Recognition of a Cyclobacteriaceae DUF4286 protein by a nanobody

An asparagine, able both to donate and to accept hydrogen bonds, sat among the nonpolar side chains of a helix in the target, a DUF4286 domain-containing protein from Cyclobacteriaceae. The binder, a nanobody, covered this helix and parts of a neighbouring helix and strand. All structures and binding outcomes here came from computation, not experiment.

Target sequence: MIVYNITISVDRKIEGEFIRWMKDTYIPMVLNTGYFFDYRFLRLLNHPEEGEGVNFATQFYAETMEKMMGFENQQAHLVQEALEKRFQGEFVFFRSLLESVD

Starting binder: QWQLVESGGGLVQAGGSLRLSCTASGFTISDYHFGWYRQTAGNEREWVAFIAIGGETDYADSVKGRFTISRDNAKNTVYLQMNSLKPEDTAVYYCAALRISIRGGRRDIYRYWGQGTPVTVSS

The two are predicted to dock like this:
Amino acid sequence: MIVYNITISVDRKIEGEFIRWMKDTYIPMVLNTGYFFDYRFLRLLNHPEEGEGVNFATQFYAETMEKMMGFENQQAHLVQEALEKRFQGEFVFFRSLLESVD
Amino acid sequence: QWQLVESGGGLVQAGGSLRLSCTASGFTISDYHFGWYRQTAGNEREWVAFIAIGGETDYADSVKGRFTISRDNAKNTVYLQMNSLKPEDTAVYYCAALRISIRGGRRDIYRYWGQGTPVTVSS
């Protein structure tokens, strides 16, 4: 099992709009492609310094590395371009791949 | 009982247009996100277009500006308007419905696929 994790930092002023768009549009759009069978959308509970953004983890679960690579190769615009189109200049993100060790 | 049926495919010359329909039976489309996909023999399905419940849309770069996804909740139907067709658009076209339901901390993901409608674009 492969976890495609996207950590996203957004300005606190746009947090509500970001959460709504992620839930109503972005997450469904990624899931609809059929490369992932489940997801998690999580706020990081760190105690950030004043002025720091609010951090979220969006995790998409793929059964195999082949599925994960299929998404990356065929749907690249859903990773960066969709976020930039909607929130240009108001976010920073970091991607990581995780494998289940259970 | 629950199904998606694509229609409107066929043979068309390059530069022509087709409108595909995806009609649901057994459920109401108003609660579902929709995508269109296409597949050629020996390849994985390729994403083409997406429409959210709220109406926001997105498209693959290869079809942007030529294809338009839309929905008509009253007719329980999603459409793909395909203009300026090219031979490389030749494929079997599928629609897919997606709903995410969260109750009592349980997340259920409902996904339905149609059977496909073939489109052939001749040069």

Numbering ran sequentially along each chain, following no antibody scheme. Each round edited the template, the best binder so far.

Round 1 made F34G in CDR1, where the phenylalanine only grazed that asparagine, target N32. The variant's predicted hold on the target was weaker. Glycine made no steady contact, the pose shifted, and binder G35 and Y37 lost hydrogen bonds to target N32. The ring had probably supported the binder's own fold.

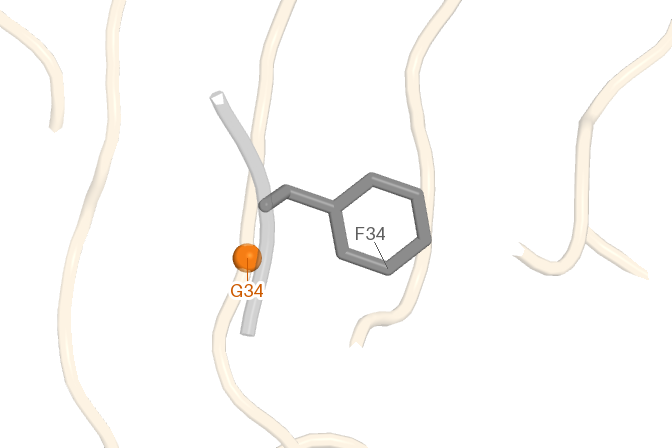
F34G, with no target residue near enough to draw; close-ups show old side chains in gray, new ones in orange and target residues in blue. Each close-up shows one of several predicted models, with close polar atoms joined by dashes; the discussion ignores those that don't recur across predictions.

Round 2 made D58F in CDR2, replacing an aspartate that lay against target M29. The model estimated that the edit boosted binding, and it entered the template. The ring reached target T25, M29 and A82, a largely nonpolar patch that likely suited it better than a carboxylate.

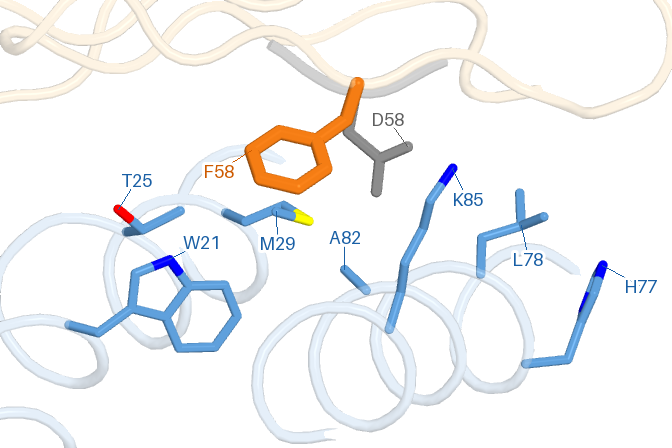
D58F amid target W21, T25, M29, L78 and A82.

Round 3 made I109Y in CDR3, where isoleucine touched target Y39. The edit seemed, by calculation, to hurt binding. Tyrosine met target L31 and hydrogen-bonded to its backbone, but the pose shifted and contacts with target N32 and T33 were lost. The ring may have been too bulky.

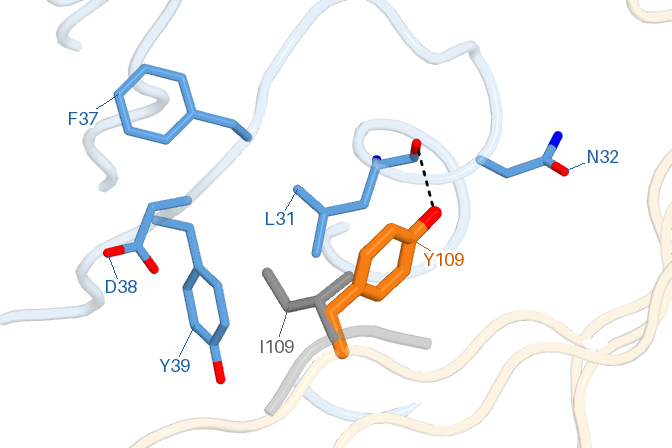
I109Y near target L31, N32 and Y39.

Round 4 made I100T in CDR3, where isoleucine nestled among target P28, L31 and Y39. Introducing it decreased predicted affinity. Threonine retained only target Y39, suggesting that a smaller, more polar side chain could not span the hydrophobic surface between helix and strand.

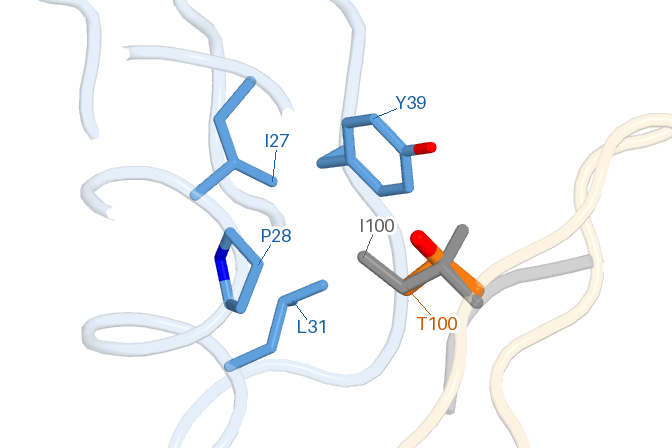
I100T beside target I27, P28, L31 and Y39.

Round 5 made R107H in CDR3. The arginine formed a salt bridge with target D38 and lay along target Y39 and the similarly charged R40. Under this edit, computed affinity held about steady, and the template stayed. Histidine hydrogen-bonded to target D38, R40 and the Y39 backbone; these bonds and reduced repulsion perhaps offset the lost salt bridge.

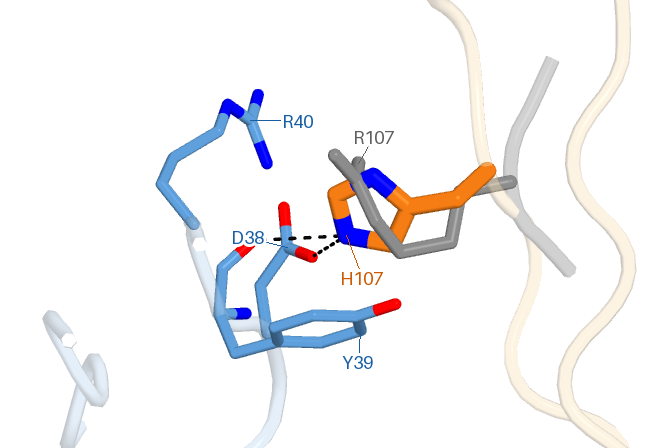
R107H with target D38, Y39 and R40.

Round 6 made L98I in CDR3, where leucine contacted target P28, L31 and N32. The variant's affinity was estimated to be far lower than the template's. Isoleucine reached only target N32, and binder G35 lost its hydrogen bond to that residue. Branching nearer the backbone may have fitted poorly here.

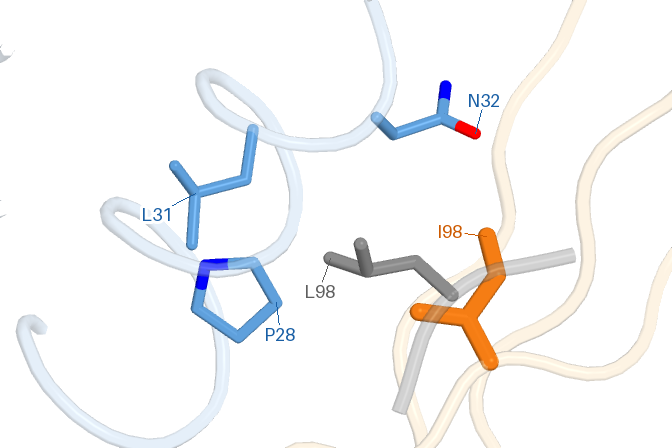
L98I facing target P28, L31 and N32.

Round 7 made H33S in CDR1, where histidine rested on target P28. The binder's modelled hold was stronger, and the edit joined D58F in the template. Serine only brushed target P28 and N32, while binder A52 gained contact with target T25. That contact had also appeared in poorer variants, so the gain lacked a clear explanation.

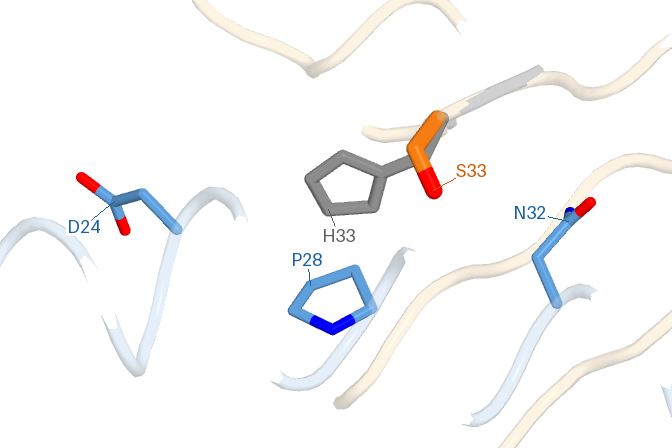
H33S near target D24, P28 and N32.

Round 8 combined L98Y/I100A/R111Y in CDR3. Binder L98 and I100 both touched target P28 and L31, while R111 hydrogen-bonded to the backbone of target L31 and F36. The model estimated greatly diminished binding. It could not place the binder reliably, leaving no contacts to interpret and no single edit to blame.

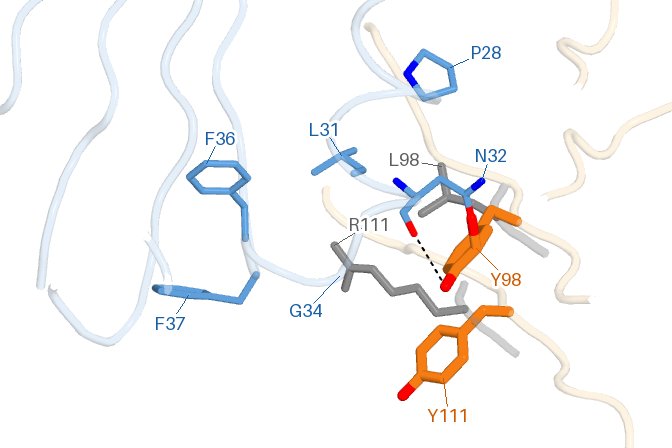
L98Y and R111Y with target P28, L31, N32 and F36.

Round 9 made F58Q, replacing the ring that covered target T25, M29 and A82. In the prediction, this appeared to hurt binding. Glutamine kept target M29 and A82 but lost T25, and its polar amide probably matched the patch less well.

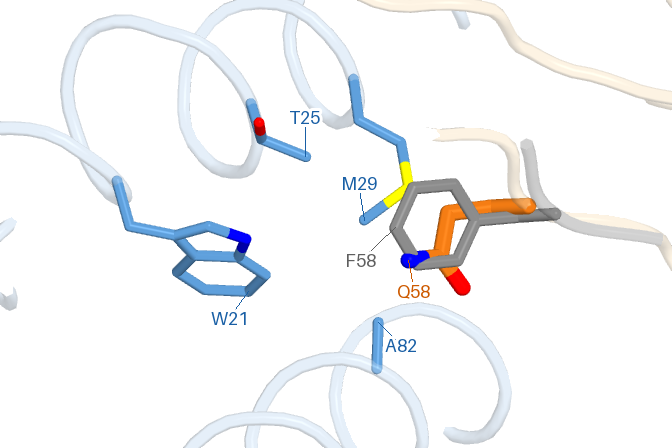
F58Q among target W21, T25, M29 and A82.

Round 10 made G104Y at a CDR3 glycine with no lasting target contact. Introducing it left predicted affinity essentially unchanged, and it was not kept. Tyrosine found no steady partner either, presumably because it faced solvent.

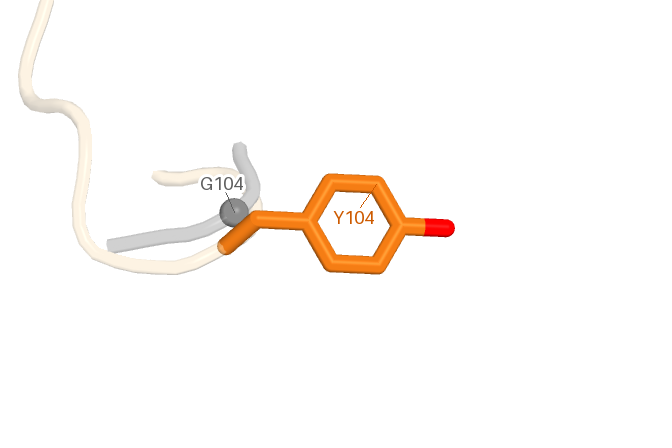
G104Y, with no target residue close enough to show.

Round 11 made G35Y in CDR1, where the glycine backbone hydrogen-bonded to target N32. Under this edit, modelled affinity went down. Tyrosine pressed against target N32 and T33, and binder S33 gained a hydrogen bond to the asparagine, but framework Y37 lost its bonds there. The added ring likely crowded that arrangement.

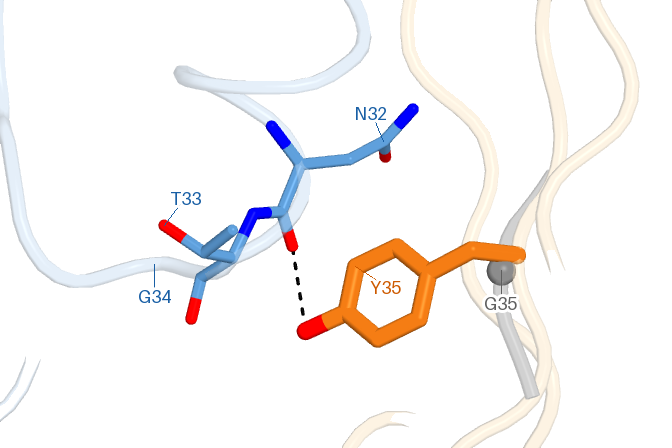
G35Y beside target N32, T33 and G34.

Round 12 combined F58G/I100T/R111K, changing the ring over target M29, the isoleucine between target P28 and Y39, and the arginine bonded to the backbone of target L31 and F36. Affinity was estimated to be far below the template's. Glycine had no stable contact, threonine kept only target Y39, and lysine lacked the backbone bonds. Each loss could have contributed.

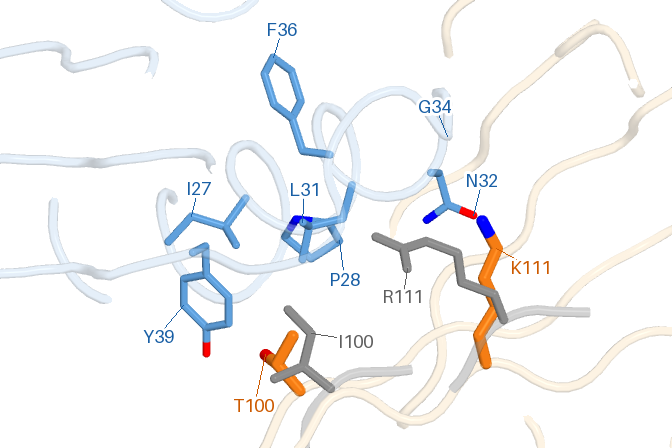
I100T and R111K with target P28, L31, F36 and Y39.

Round 13 made R107I, replacing the arginine that paired with target D38 and bonded to the target Y39 backbone. The predicted hold was about the same, and the template stayed. Isoleucine still lay against target Y39 and R40, again suggesting that the salt bridge offered little net benefit beside another positive charge.

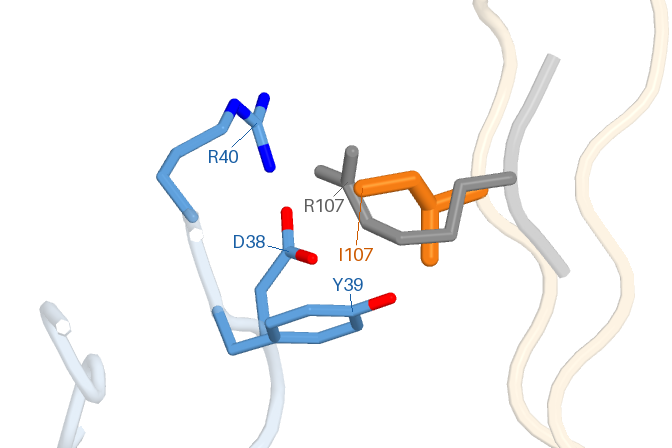
R107I alongside target D38, Y39 and R40.

Round 14 combined S33H/L98M/I109L. Serine had skimmed target P28 and N32, leucine had contacted target P28, L31 and N32, and isoleucine had touched target Y39. The model estimated that the set boosted binding, and it became the template, undoing H33S. In a shifted pose, binder H33 met target D24 and P28, M98 scarcely reached the target, and L109 took over the former partners of L98. Framework W47 gained contact with target M29 and a hydrogen bond to target Q75. This repacking plausibly helped, though no edit was tested alone.

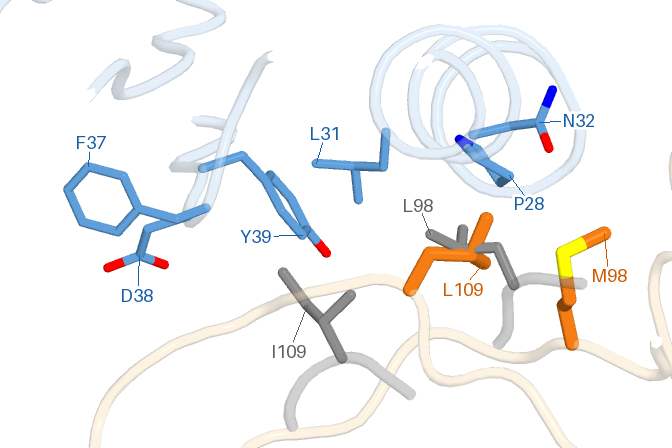
I109L and L98M with target P28, L31, N32 and Y39.

Round 15 made G105E in CDR3, where glycine lightly touched target D38 and R40. By calculation, the edit seemed to hurt binding. A backbone hydrogen bond formed with target R40, and binder K64 gained a salt bridge to target E81, so the new contacts did not explain the decline. The loop may have needed glycine's flexibility.

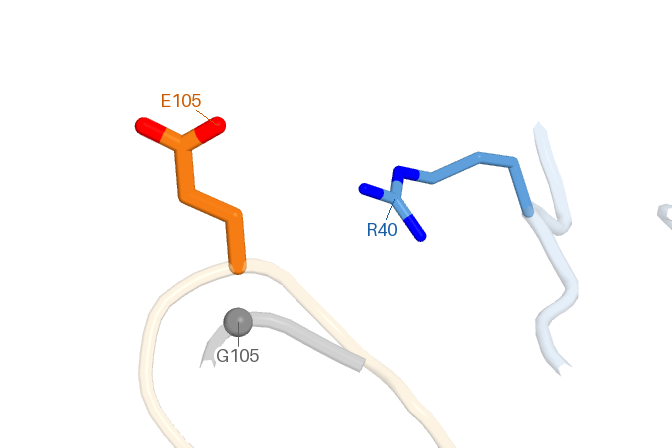
G105E next to target R40.

Round 16 combined Y59L/G105E/R111W. Binder Y59 in CDR2 grazed target L78, G105 grazed target D38 and R40, and R111 now bonded to the target N32 backbone. Introducing the set sharply decreased predicted affinity. Leucine and glutamate made only glancing contact, while tryptophan leaned on target N32 without the hydrogen bond. That loss may have compounded the cost of G105E.

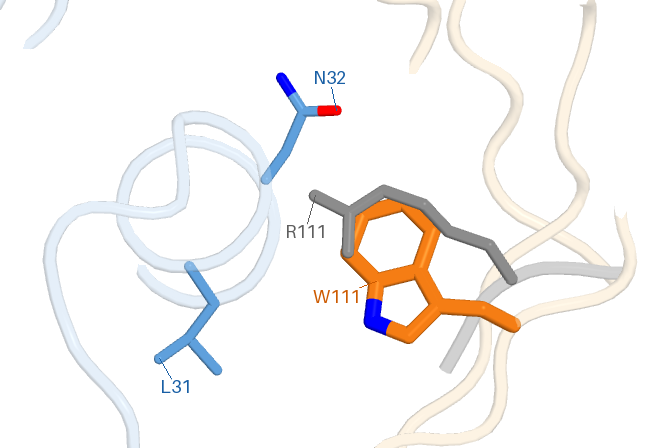
R111W near target L31 and N32.

Round 17 made F50S in CDR2, where phenylalanine covered target P28, M29 and N32. Under this edit, computed affinity fell steeply. Serine merely brushed target N32, and binder W47 lost target M29 and Q75. Removing the ring probably left a hollow in the middle of the interface.

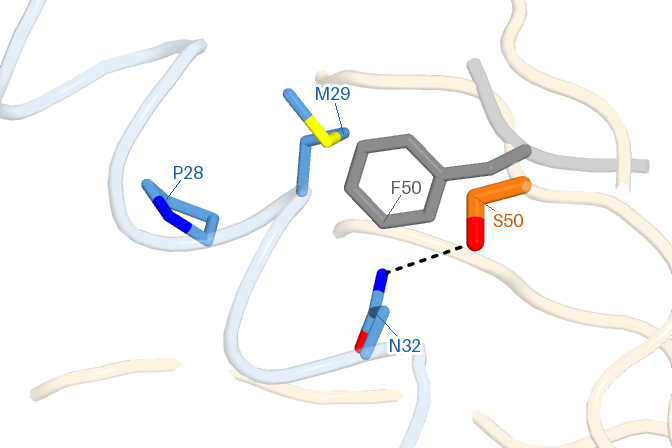
F50S facing target P28, M29 and N32.

Round 18 combined H33F/E56D/M98L. Histidine lay on target D24 and P28, the CDR2 glutamate hydrogen-bonded to target W21 and touched T25, and methionine skimmed target N32. Affinity was estimated to be far lower than the template's. Phenylalanine kept histidine's partners and leucine reached target P28, but aspartate lost the bond to target W21, and binder W47 lost target M29 and Q75. Aspartate's shorter reach was one possible cause, not isolated here.

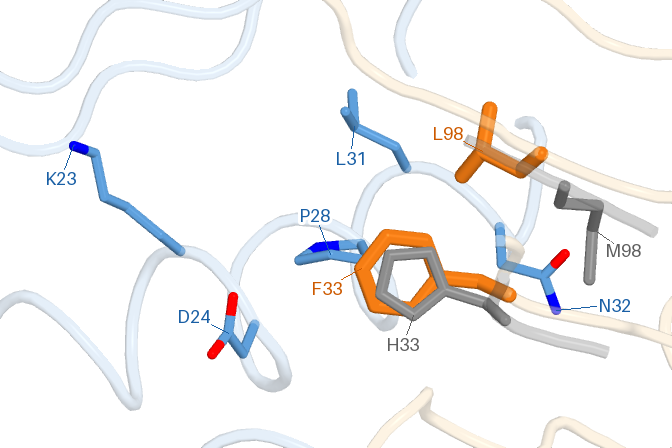
H33F and M98L with target D24, P28, L31 and N32.

Round 19 made F58I at the ring spanning target T25, M29 and A82. The variant's predicted hold was much weaker. Isoleucine met target M29, L78 and V79 instead, and binder W47 again lost target M29 and Q75. Hydrophobicity alone was apparently insufficient without the ring's flat shape and reach.

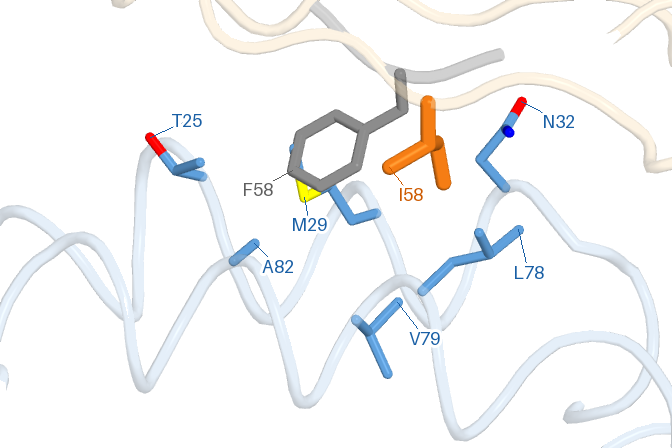
F58I among target T25, M29, L78, V79 and A82.

The best design was the template from round 14, which carried D58F/L98M/I109L and was predicted to bind far better than the starting binder.

Final binder: QWQLVESGGGLVQAGGSLRLSCTASGFTISDYHFGWYRQTAGNEREWVAFIAIGGETFYADSVKGRFTISRDNAKNTVYLQMNSLKPEDTAVYYCAAMRISIRGGRRDLYRYWGQGTPVTVSS

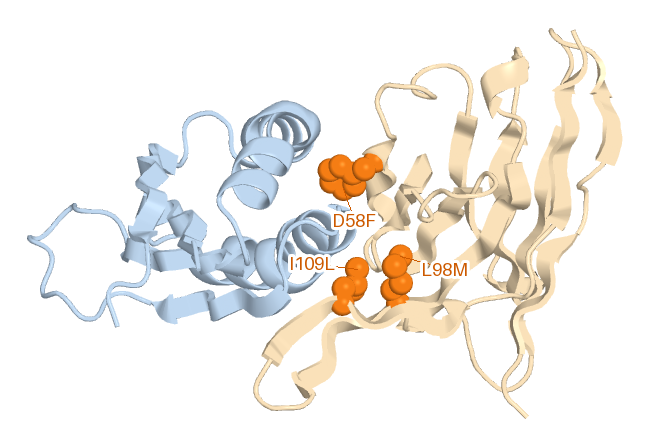
The final complex, with the target pale blue, the binder pale orange and side chains that differ from the start as orange spheres.

The predictions favored a binder that covered the target helix from T25 to N32 with closely fitting nonpolar side chains: phenylalanines at binder positions 50 and 58 around target M29, and isoleucine at 100 linking target P28 and L31 to Y39. Binder M98 and L109 were favored as a set with H33. Polar contacts surrounded this core, from binder Y37 and R111 to target N32, binder E56 to target W21, and binder W47 to target Q75, though their separate contributions went untested.

Binder positions 104 and 107 tolerated the replacements tried. The predictions disfavored smaller or more polar residues at 50, 58 and 100, isoleucine at 98, tyrosine at 35 or 109, glutamate at 105, and glycine in place of F34, even though that ring hardly met the target.